Researcher: A tryptophan on a helix stands out at this site on a DUF3237 domain-containing protein. The binder is a nanobody, numbered sequentially along its chain.

Target: MTIQRGLKSVAVCATILFASLVQSAPTLEAIGTFKMDLQESSAIDNQAISGKFGGGTLTFSNGGGAVIETCVEDGYIKSSGIIDFNLRCFAKLDDGVAMLIRYTGLIKTGEGFWDRFLAGEVTGPGRSMDFWCNEMKMITTSEKYGWVNETMFIGEGANLSVPTADGPGIVHYELYALRH

Starting binder: QVQLVESGGGSVQAGGSLRLSCAASGSVSSIAALGWFRQAPGKEREGVAALHRLLDSTYYANSVKGRFTVSLDNAKNTVYLQMNSLKPEDTALYYCAATTRFFLNSRDERAYDYWGQGTQVTVSA

A model of the two together, with the target as the first chain:
Amino acid sequence: MTIQRGLKSVAVCATILFASLVQSAPTLEAIGTFKMDLQESSAIDNQAISGKFGGGTLTFSNGGGAVIETCVEDGYIKSSGIIDFNLRCFAKLDDGVAMLIRYTGLIKTGEGFWDRFLAGEVTGPGRSMDFWCNEMKMITTSEKYGWVNETMFIGEGANLSVPTADGPGIVHYELYALRH
Amino acid sequence: QVQLVESGGGSVQAGGSLRLSCAASGSVSSIAALGWFRQAPGKEREGVAALHRLLDSTYYANSVKGRFTVSLDNAKNTVYLQMNSLKPEDTALYYCAATTRFFLNSRDERAYDYWGQGTQVTVSA
């Protein structure tokens, strides 16, 4: 009788300990979308890429957002074929206050993705990307949006389309807040 | 600026082969993609094959897939179109084109800023 009660108490303590270890991992909370108009993309040399963006929107799922006014991006093709991107945007929040957006990211495509993309058969990386994500940070003095200053965002690439004679391309990220 | 000079066109019997060359000069390190286009008499110009130099990717029109091969010699800045099992329907003026645009639909001729003068390919029955 007494030994059985002691074992049950030990099992409860061990369960609590294991639950605490499992719950230490960070999580991702869907928080919005980030879309920008790709105006121009250029090879600089055999590895360096530049991107010029203008227009677009940031939309938060809890309400509000910003207009993306201009962004510049530089990219680097690693020897592995992975593309490393760095971007800065100037944006205007819906309360009229300026916001700086920065992200760094990586693209690793699945087999045959760029061949299909070049053919115009696939207009979004989500089907065939092995990895397309960024880490994103925002800076503003807005009282309404002060919470962005304390948030680390993760962007998951959702859509990439090219510029045409009819208009700019689109770069679309789904945004997540990293919760710790 | 980029200049493109095609060569290797000519006349051949059906079932034969030709190899087109396109030598690029000027600001060649900025070239992201090169493509081959063709225009048959009375038809619109169409994309035949393309190569993205930085992504190591290729495109082929369905009508030429398995018969044509695009390749690049980076040391010579020359793109090739190997055309095998030629058909009378392949008769056209063939153009080389290049762009510095990194993201493009390679079939869209409007994506290409630099063009060669064209080389004639004639395939007789």

Modeller: The structures and outcomes here are all computed predictions, not measurements. Edits name binder residues, and their contact partners belong to the target. Each mutant is compared with the baseline, the best design so far.

Researcher: Binder Ser30 hydrogen-bonds to target Ile44's backbone, Ser57 touches Trp114 and bonds to Asp115, and Asp108 has no steady partner. Give a verdict on p.Ser30Asn, p.Ser57Tyr and p.Asp108Tyr: tighter, looser or the same?

Modeller: Far looser, by prediction, with no reliable placement of the binder. Tyrosine at 57 may crowd the target helix, though no edit is isolated.

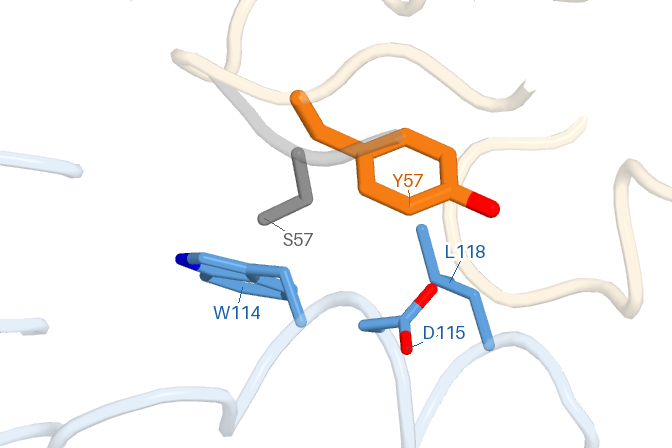
The p.Ser57Tyr edit near Trp114 and Asp115, with the old side chain gray, the new one orange and target residues blue. The close-ups each come from a single predicted structure, whose polar contacts are dashed; only those that persist from model to model count as bonds in the text.

Researcher: Leu54 touches target Asn46 and Ile77, Thr100 pairs backbones with Ala43, and Arg110 meets Ala165. Will p.Leu54Met, p.Thr100Ser and p.Arg110Asn make binding worse?

Modeller: No, it is predicted to be better, and this becomes the baseline. Met54 adds Ala43 and Gln47, Ser100 keeps the pairing, Asn110 only grazes Ala165, and binder Ser30 loses its bond. Flexible methionine may fit this patch more fully.

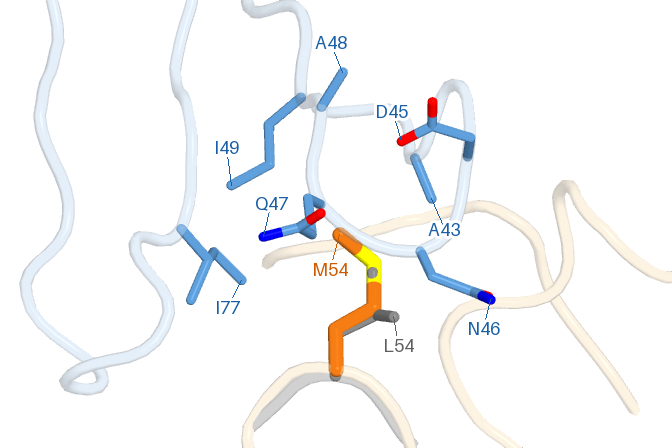
The p.Leu54Met edit among target Ala43, Asn46, Gln47 and Ile77.

Researcher: His52 rests on target Leu118, and Met54 fills that patch. Do p.His52Trp and p.Met54His improve complementarity?

Modeller: No, predicted binding worsens sharply. No dependable pose emerges, so I can only suggest that the new rings fit poorly.

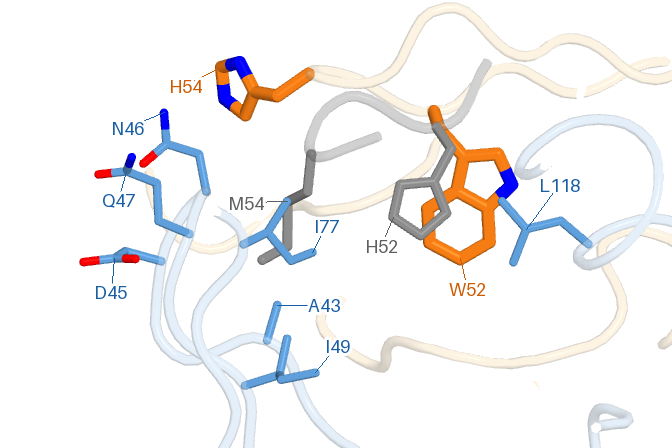
The p.His52Trp and p.Met54His edits with target Asn46, Ile77 and Leu118.

Researcher: Arg101 grazes target Ser41, while Phe103 contacts Leu38, Ser41, Trp114, Phe117 and Leu160. Would a mutant with p.Arg101Trp and p.Phe103Gly bind better or worse than the baseline?

Modeller: Far worse in the prediction, and its placement is uncertain. Glycine probably empties a hydrophobic pocket and loosens CDR3.

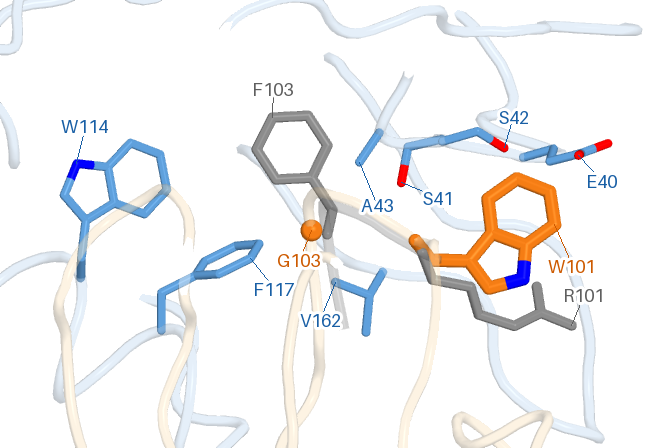
The p.Arg101Trp and p.Phe103Gly edits laid onto the baseline pose, near target Ser41, Trp114 and Phe117.

Researcher: Ser57 lies against target Trp114 and Asp115, and Phe103 occupies that pocket. Your verdict on p.Ser57Ala with p.Phe103Leu?

Modeller: Tighter, as modelled, so both carry forward. Ala57 keeps the same partners, Leu103 gives up Leu38 and a backbone bond to Ser41, and binder Phe102 gains Ser42. These contacts don't readily explain the gain.

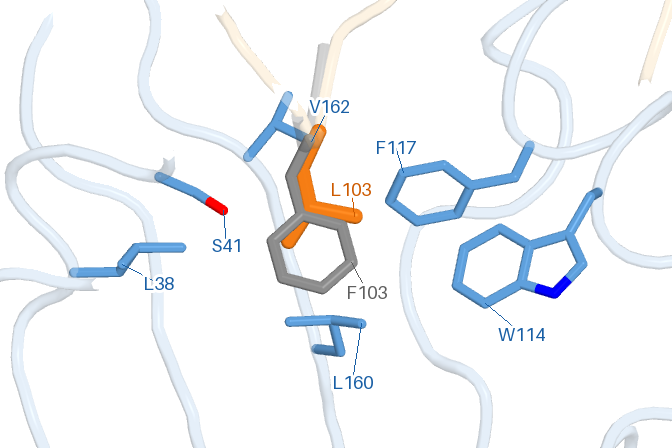
The p.Phe103Leu edit among target Leu38, Trp114, Phe117 and Leu160.

Researcher: Met54's patch now includes target Ile49, Leu103 sits by Trp114 and Phe117, and Asn105 touches Gly120. Will p.Met54Leu, p.Leu103Trp and p.Asn105Leu weaken binding?

Modeller: Yes, predicted binding is worse. Leu54 keeps the patch, Trp103 reaches Val162 and Pro163, and Leu105 meets Leu118. The pose shifts, perhaps to accommodate tryptophan, and binder Ala57 and Tyr59 lose helix contacts.

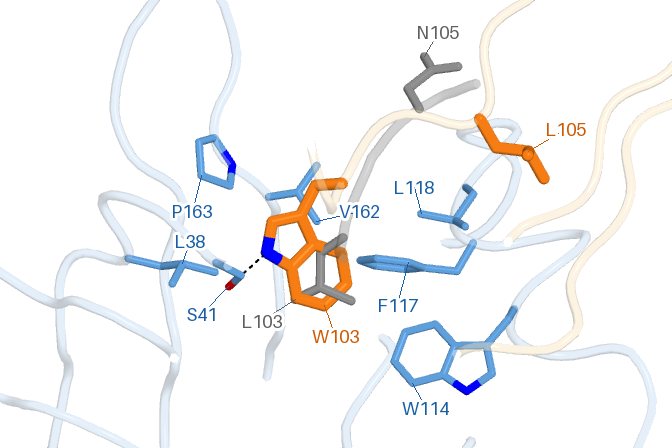
The p.Leu103Trp and p.Asn105Leu edits with target Trp114, Leu118, Val162 and Pro163.

Researcher: Ala57 touches target Trp114 and Asp115, Ser100 pairs with Ala43, and Arg101 brushes Ser41. Do p.Ala57Lys, p.Ser100Val and p.Arg101His improve the fit?

Modeller: No, computed binding is much worse. Val100 keeps the pairing and His101 stays peripheral, but Lys57 and binder Thr58 both lose Asp115. Despite its complementary charge, lysine may be too long here.

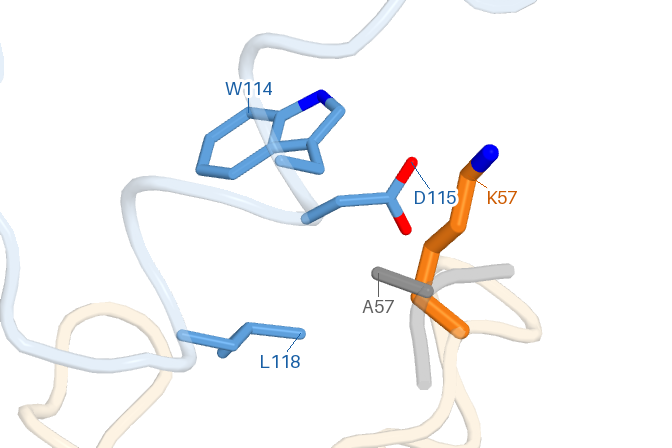
The p.Ala57Lys edit beside target Trp114, Asp115 and Leu118.

Researcher: Leu55 leans on target Trp114, while Phe102 pairs backbones with Ser41 and nestles against Ile49, Ile77 and Ile83. Better or worse with p.Leu55Asn and p.Phe102Leu?

Modeller: Far worse, the prediction says, without a trustworthy pose. Both edits remove hydrophobic surface, and either could be responsible.

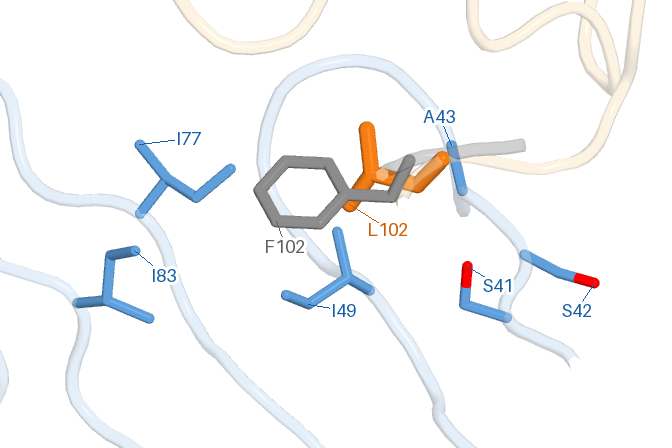
The p.Phe102Leu edit among target Ser41, Ile49, Ile77 and Ile83.

Researcher: Ser29 skims the target's Ile44 loop, Ala57 meets Trp114 and Asp115, and Leu104 touches Leu118. Are p.Ser29Asn, p.Ala57Arg and p.Leu104Phe together tighter, looser or the same?

Modeller: Much looser is the expectation, with no settled placement. Extra bulk at binder position 57 or 104 is a plausible cause.

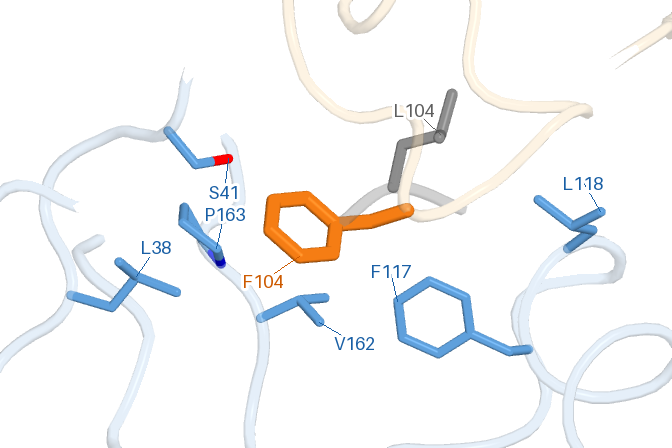
The p.Leu104Phe edit near target Phe117, Leu118 and Val162.

Researcher: Tyr59 covers target Leu118 and Ala119, and Ser106 bonds to Leu118's backbone through both backbone and hydroxyl. Is the mutant with p.Tyr59Phe and p.Ser106Ile going to bind worse?

Modeller: No, about equally by prediction, so the baseline stays. Phe59 only brushes Ala119, and Ile106 retains the backbone pairing and packing. Binder Arg107 gains packing while residues 103 to 105 lose some. Neither hydroxyl seems essential.

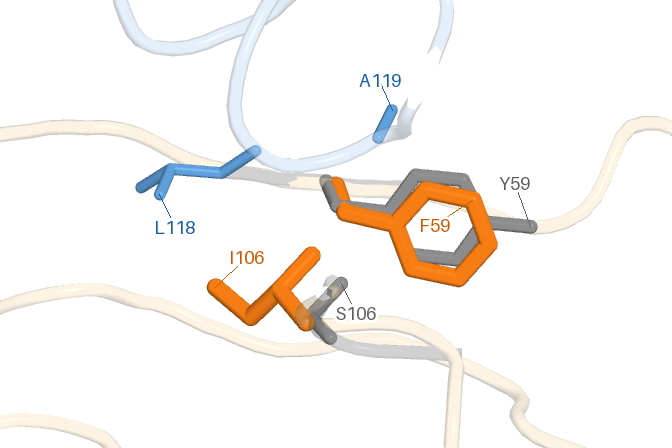
The p.Tyr59Phe and p.Ser106Ile edits beside target Leu118 and Ala119.

Researcher: Ser29 borders target Ile44, Met54 reaches Ile49 and Ile77, and Ser106 holds Leu118. Do p.Ser29Asn, p.Met54Asn and p.Ser106Lys improve complementarity?

Modeller: No, modelled binding worsens greatly. Asn29 remains marginal and Lys106 keeps the backbone pairing. Asn54 trades packing for hydrogen bonds to the backbone at Asp45 and Asn46, probably poor compensation for uncovering the isoleucines.

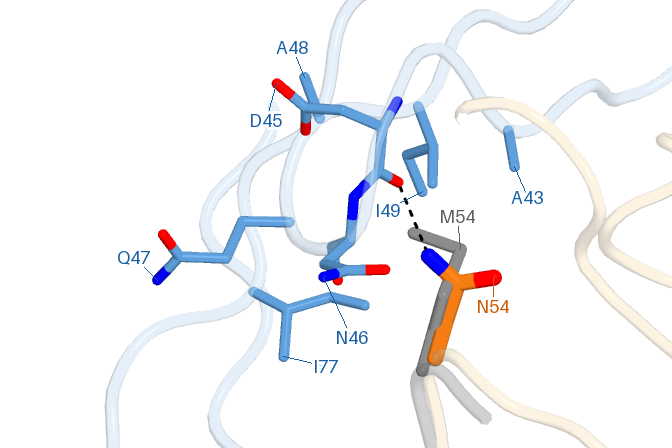
The p.Met54Asn edit with target Asp45, Asn46, Ile49 and Ile77.

Researcher: Ser30 grazes target Ala43 and Ile44, Ser100 pairs with Ala43, and Leu104 rests on Leu118. How would p.Ser30Tyr, p.Ser100Asp and p.Leu104Trp compare with the baseline?

Modeller: Predicted binding is far worse. Tyr30 spreads over the Ile44 loop and Trp104 reaches Phe117 and Val162, but Asp100 loses the pairing, and binder Arg53, Ala57 and Phe102 lose contacts. Added surface may not offset a charge at the strand edge.

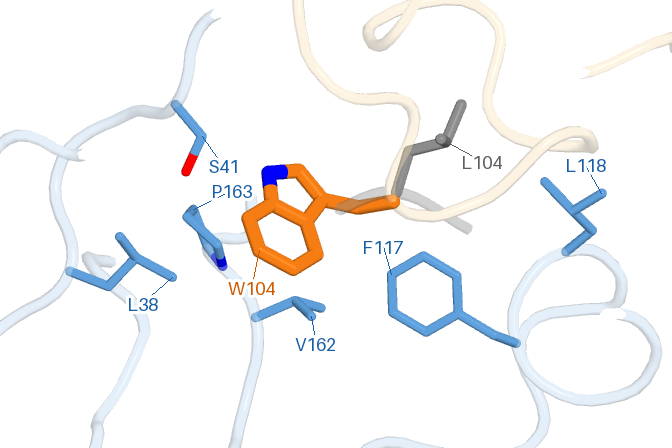
The p.Leu104Trp edit among target Leu38, Phe117, Val162 and Pro163.

Researcher: Arg53 hydrogen-bonds to target Asn46, and Phe102 sits on the isoleucine cluster. What is the verdict on p.Arg53Lys with p.Phe102Arg?

Modeller: Far looser as computed, with no credible pose. Burying a charge among isoleucines is probably costly, though the lysine may contribute.

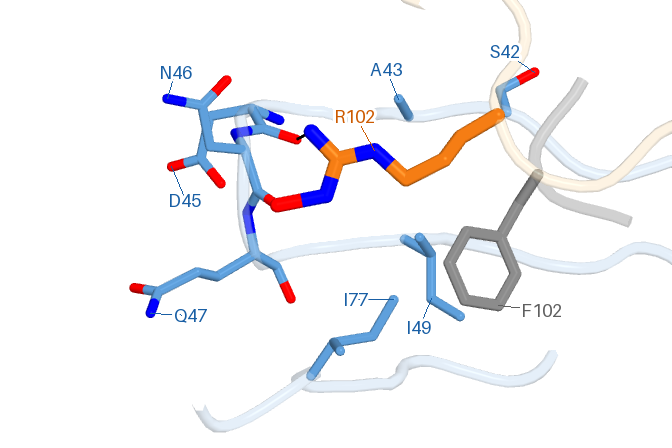
The p.Phe102Arg edit near target Asn46, Ile49 and Ile77.

Researcher: Ser29 skims the target's Ile44 loop, Asn105 touches Gly120, and Ser106 bonds to Leu118. Will p.Ser29Leu, p.Asn105Leu and p.Ser106Leu make binding worse?

Modeller: No, better in the prediction, making this the baseline. Leu29 stays peripheral, Leu105 meets Val162, and Leu106 keeps its backbone pairing and packing with Leu118. Hydrophobic cover may outweigh contacts lost by binder Arg53, Met54 and Tyr59, but no single edit can take the credit.

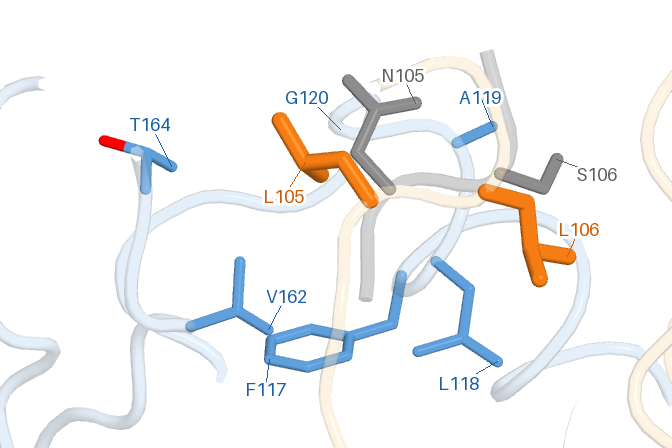
The p.Asn105Leu and p.Ser106Leu edits with target Leu118, Gly120 and Val162.

Researcher: Leu55 touches target Trp114, Leu103 contacts Ser41, Trp114 and Val162, and Arg107 bonds to Ala119's backbone. Do p.Leu55Tyr, p.Leu103Trp and p.Arg107Gln improve the fit?

Modeller: No, expected binding falls steeply. Tyr55 adds Ile83, Trp103 touches more of the pocket, and Gln107 keeps the bond, yet binder Phe102 loses Ser42 and its backbone-to-backbone pairing with Ser41. The larger rings may push CDR3 out of alignment.

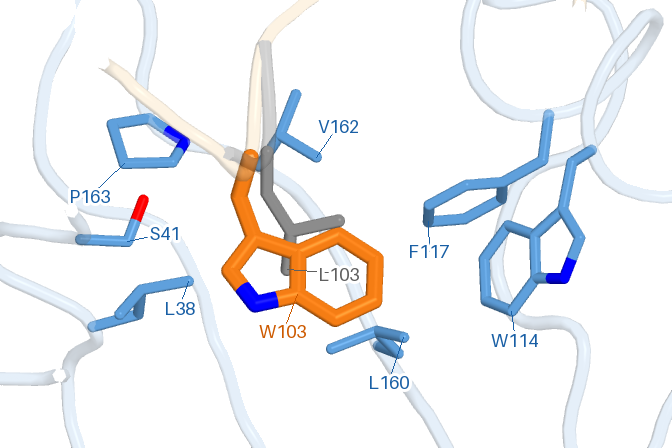
The p.Leu103Trp edit among target Ser41, Trp114, Phe117 and Val162.

Researcher: Leu29 brushes the target's Ile44 loop, and Ser100 pairs with Ala43. Better or worse with p.Leu29Phe and p.Ser100Thr?

Modeller: Neither, as predicted binding is about the same, and the baseline stays. Both positions keep their contacts, and binder Met54 regains Ile49. A backbone bond presumably works with either serine or threonine.

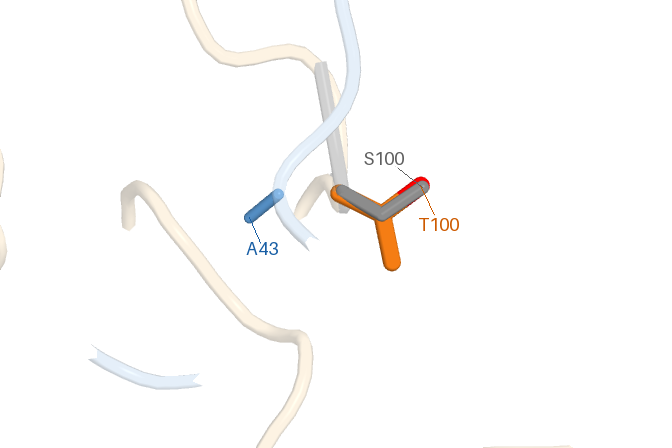
The p.Ser100Thr edit beside target Ala43.

Researcher: Which design comes out best overall?

Modeller: The one carrying p.Ser29Leu, p.Leu54Met, p.Ser57Ala, p.Thr100Ser, p.Phe103Leu, p.Asn105Leu, p.Ser106Leu and p.Arg110Asn. It is predicted to bind far better than the start, with a confidently modelled interface.

Final binder: QVQLVESGGGSVQAGGSLRLSCAASGSVLSIAALGWFRQAPGKEREGVAALHRMLDATYYANSVKGRFTVSLDNAKNTVYLQMNSLKPEDTALYYCAATSRFLLLLRDENAYDYWGQGTQVTVSA

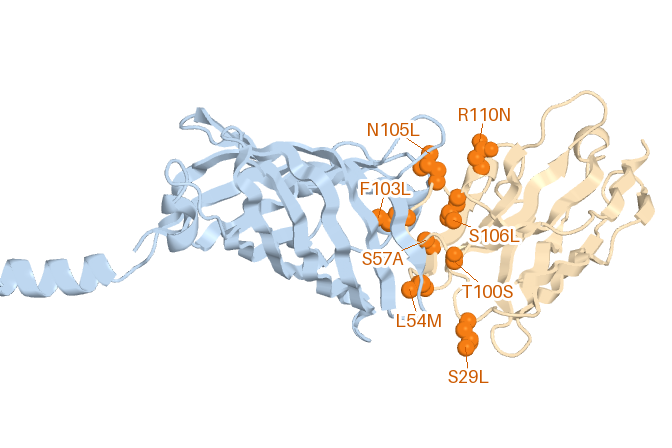
The final complex, with the target pale blue, the binder pale orange and side chains that differ from the start as orange spheres.

Researcher: What does this target want from a binder?

Modeller: The predictions favor a CDR3 anchored by backbone hydrogen bonds, from binder positions 100, 102 and 106 to target Ala43, Ser41 and Leu118, with well-sized hydrophobic groups around them. That means serine or threonine at 100, phenylalanine at 102 against the isoleucines, leucine at 103 beside Trp114, and leucines at 105 and 106. In CDR2, they favor methionine at 54 by target Ile77, with leucine at 55 and a small residue at 57 against Trp114.

Because the edits come in groups, the cautions are inferences: avoid bulk at binder positions 52 and 57, polar replacements at 54, charge at 100 or 102, glycine or tryptophan at 103, and large rings at 104. Extra contacts tend not to help predicted binding when the backbone pairing is lost.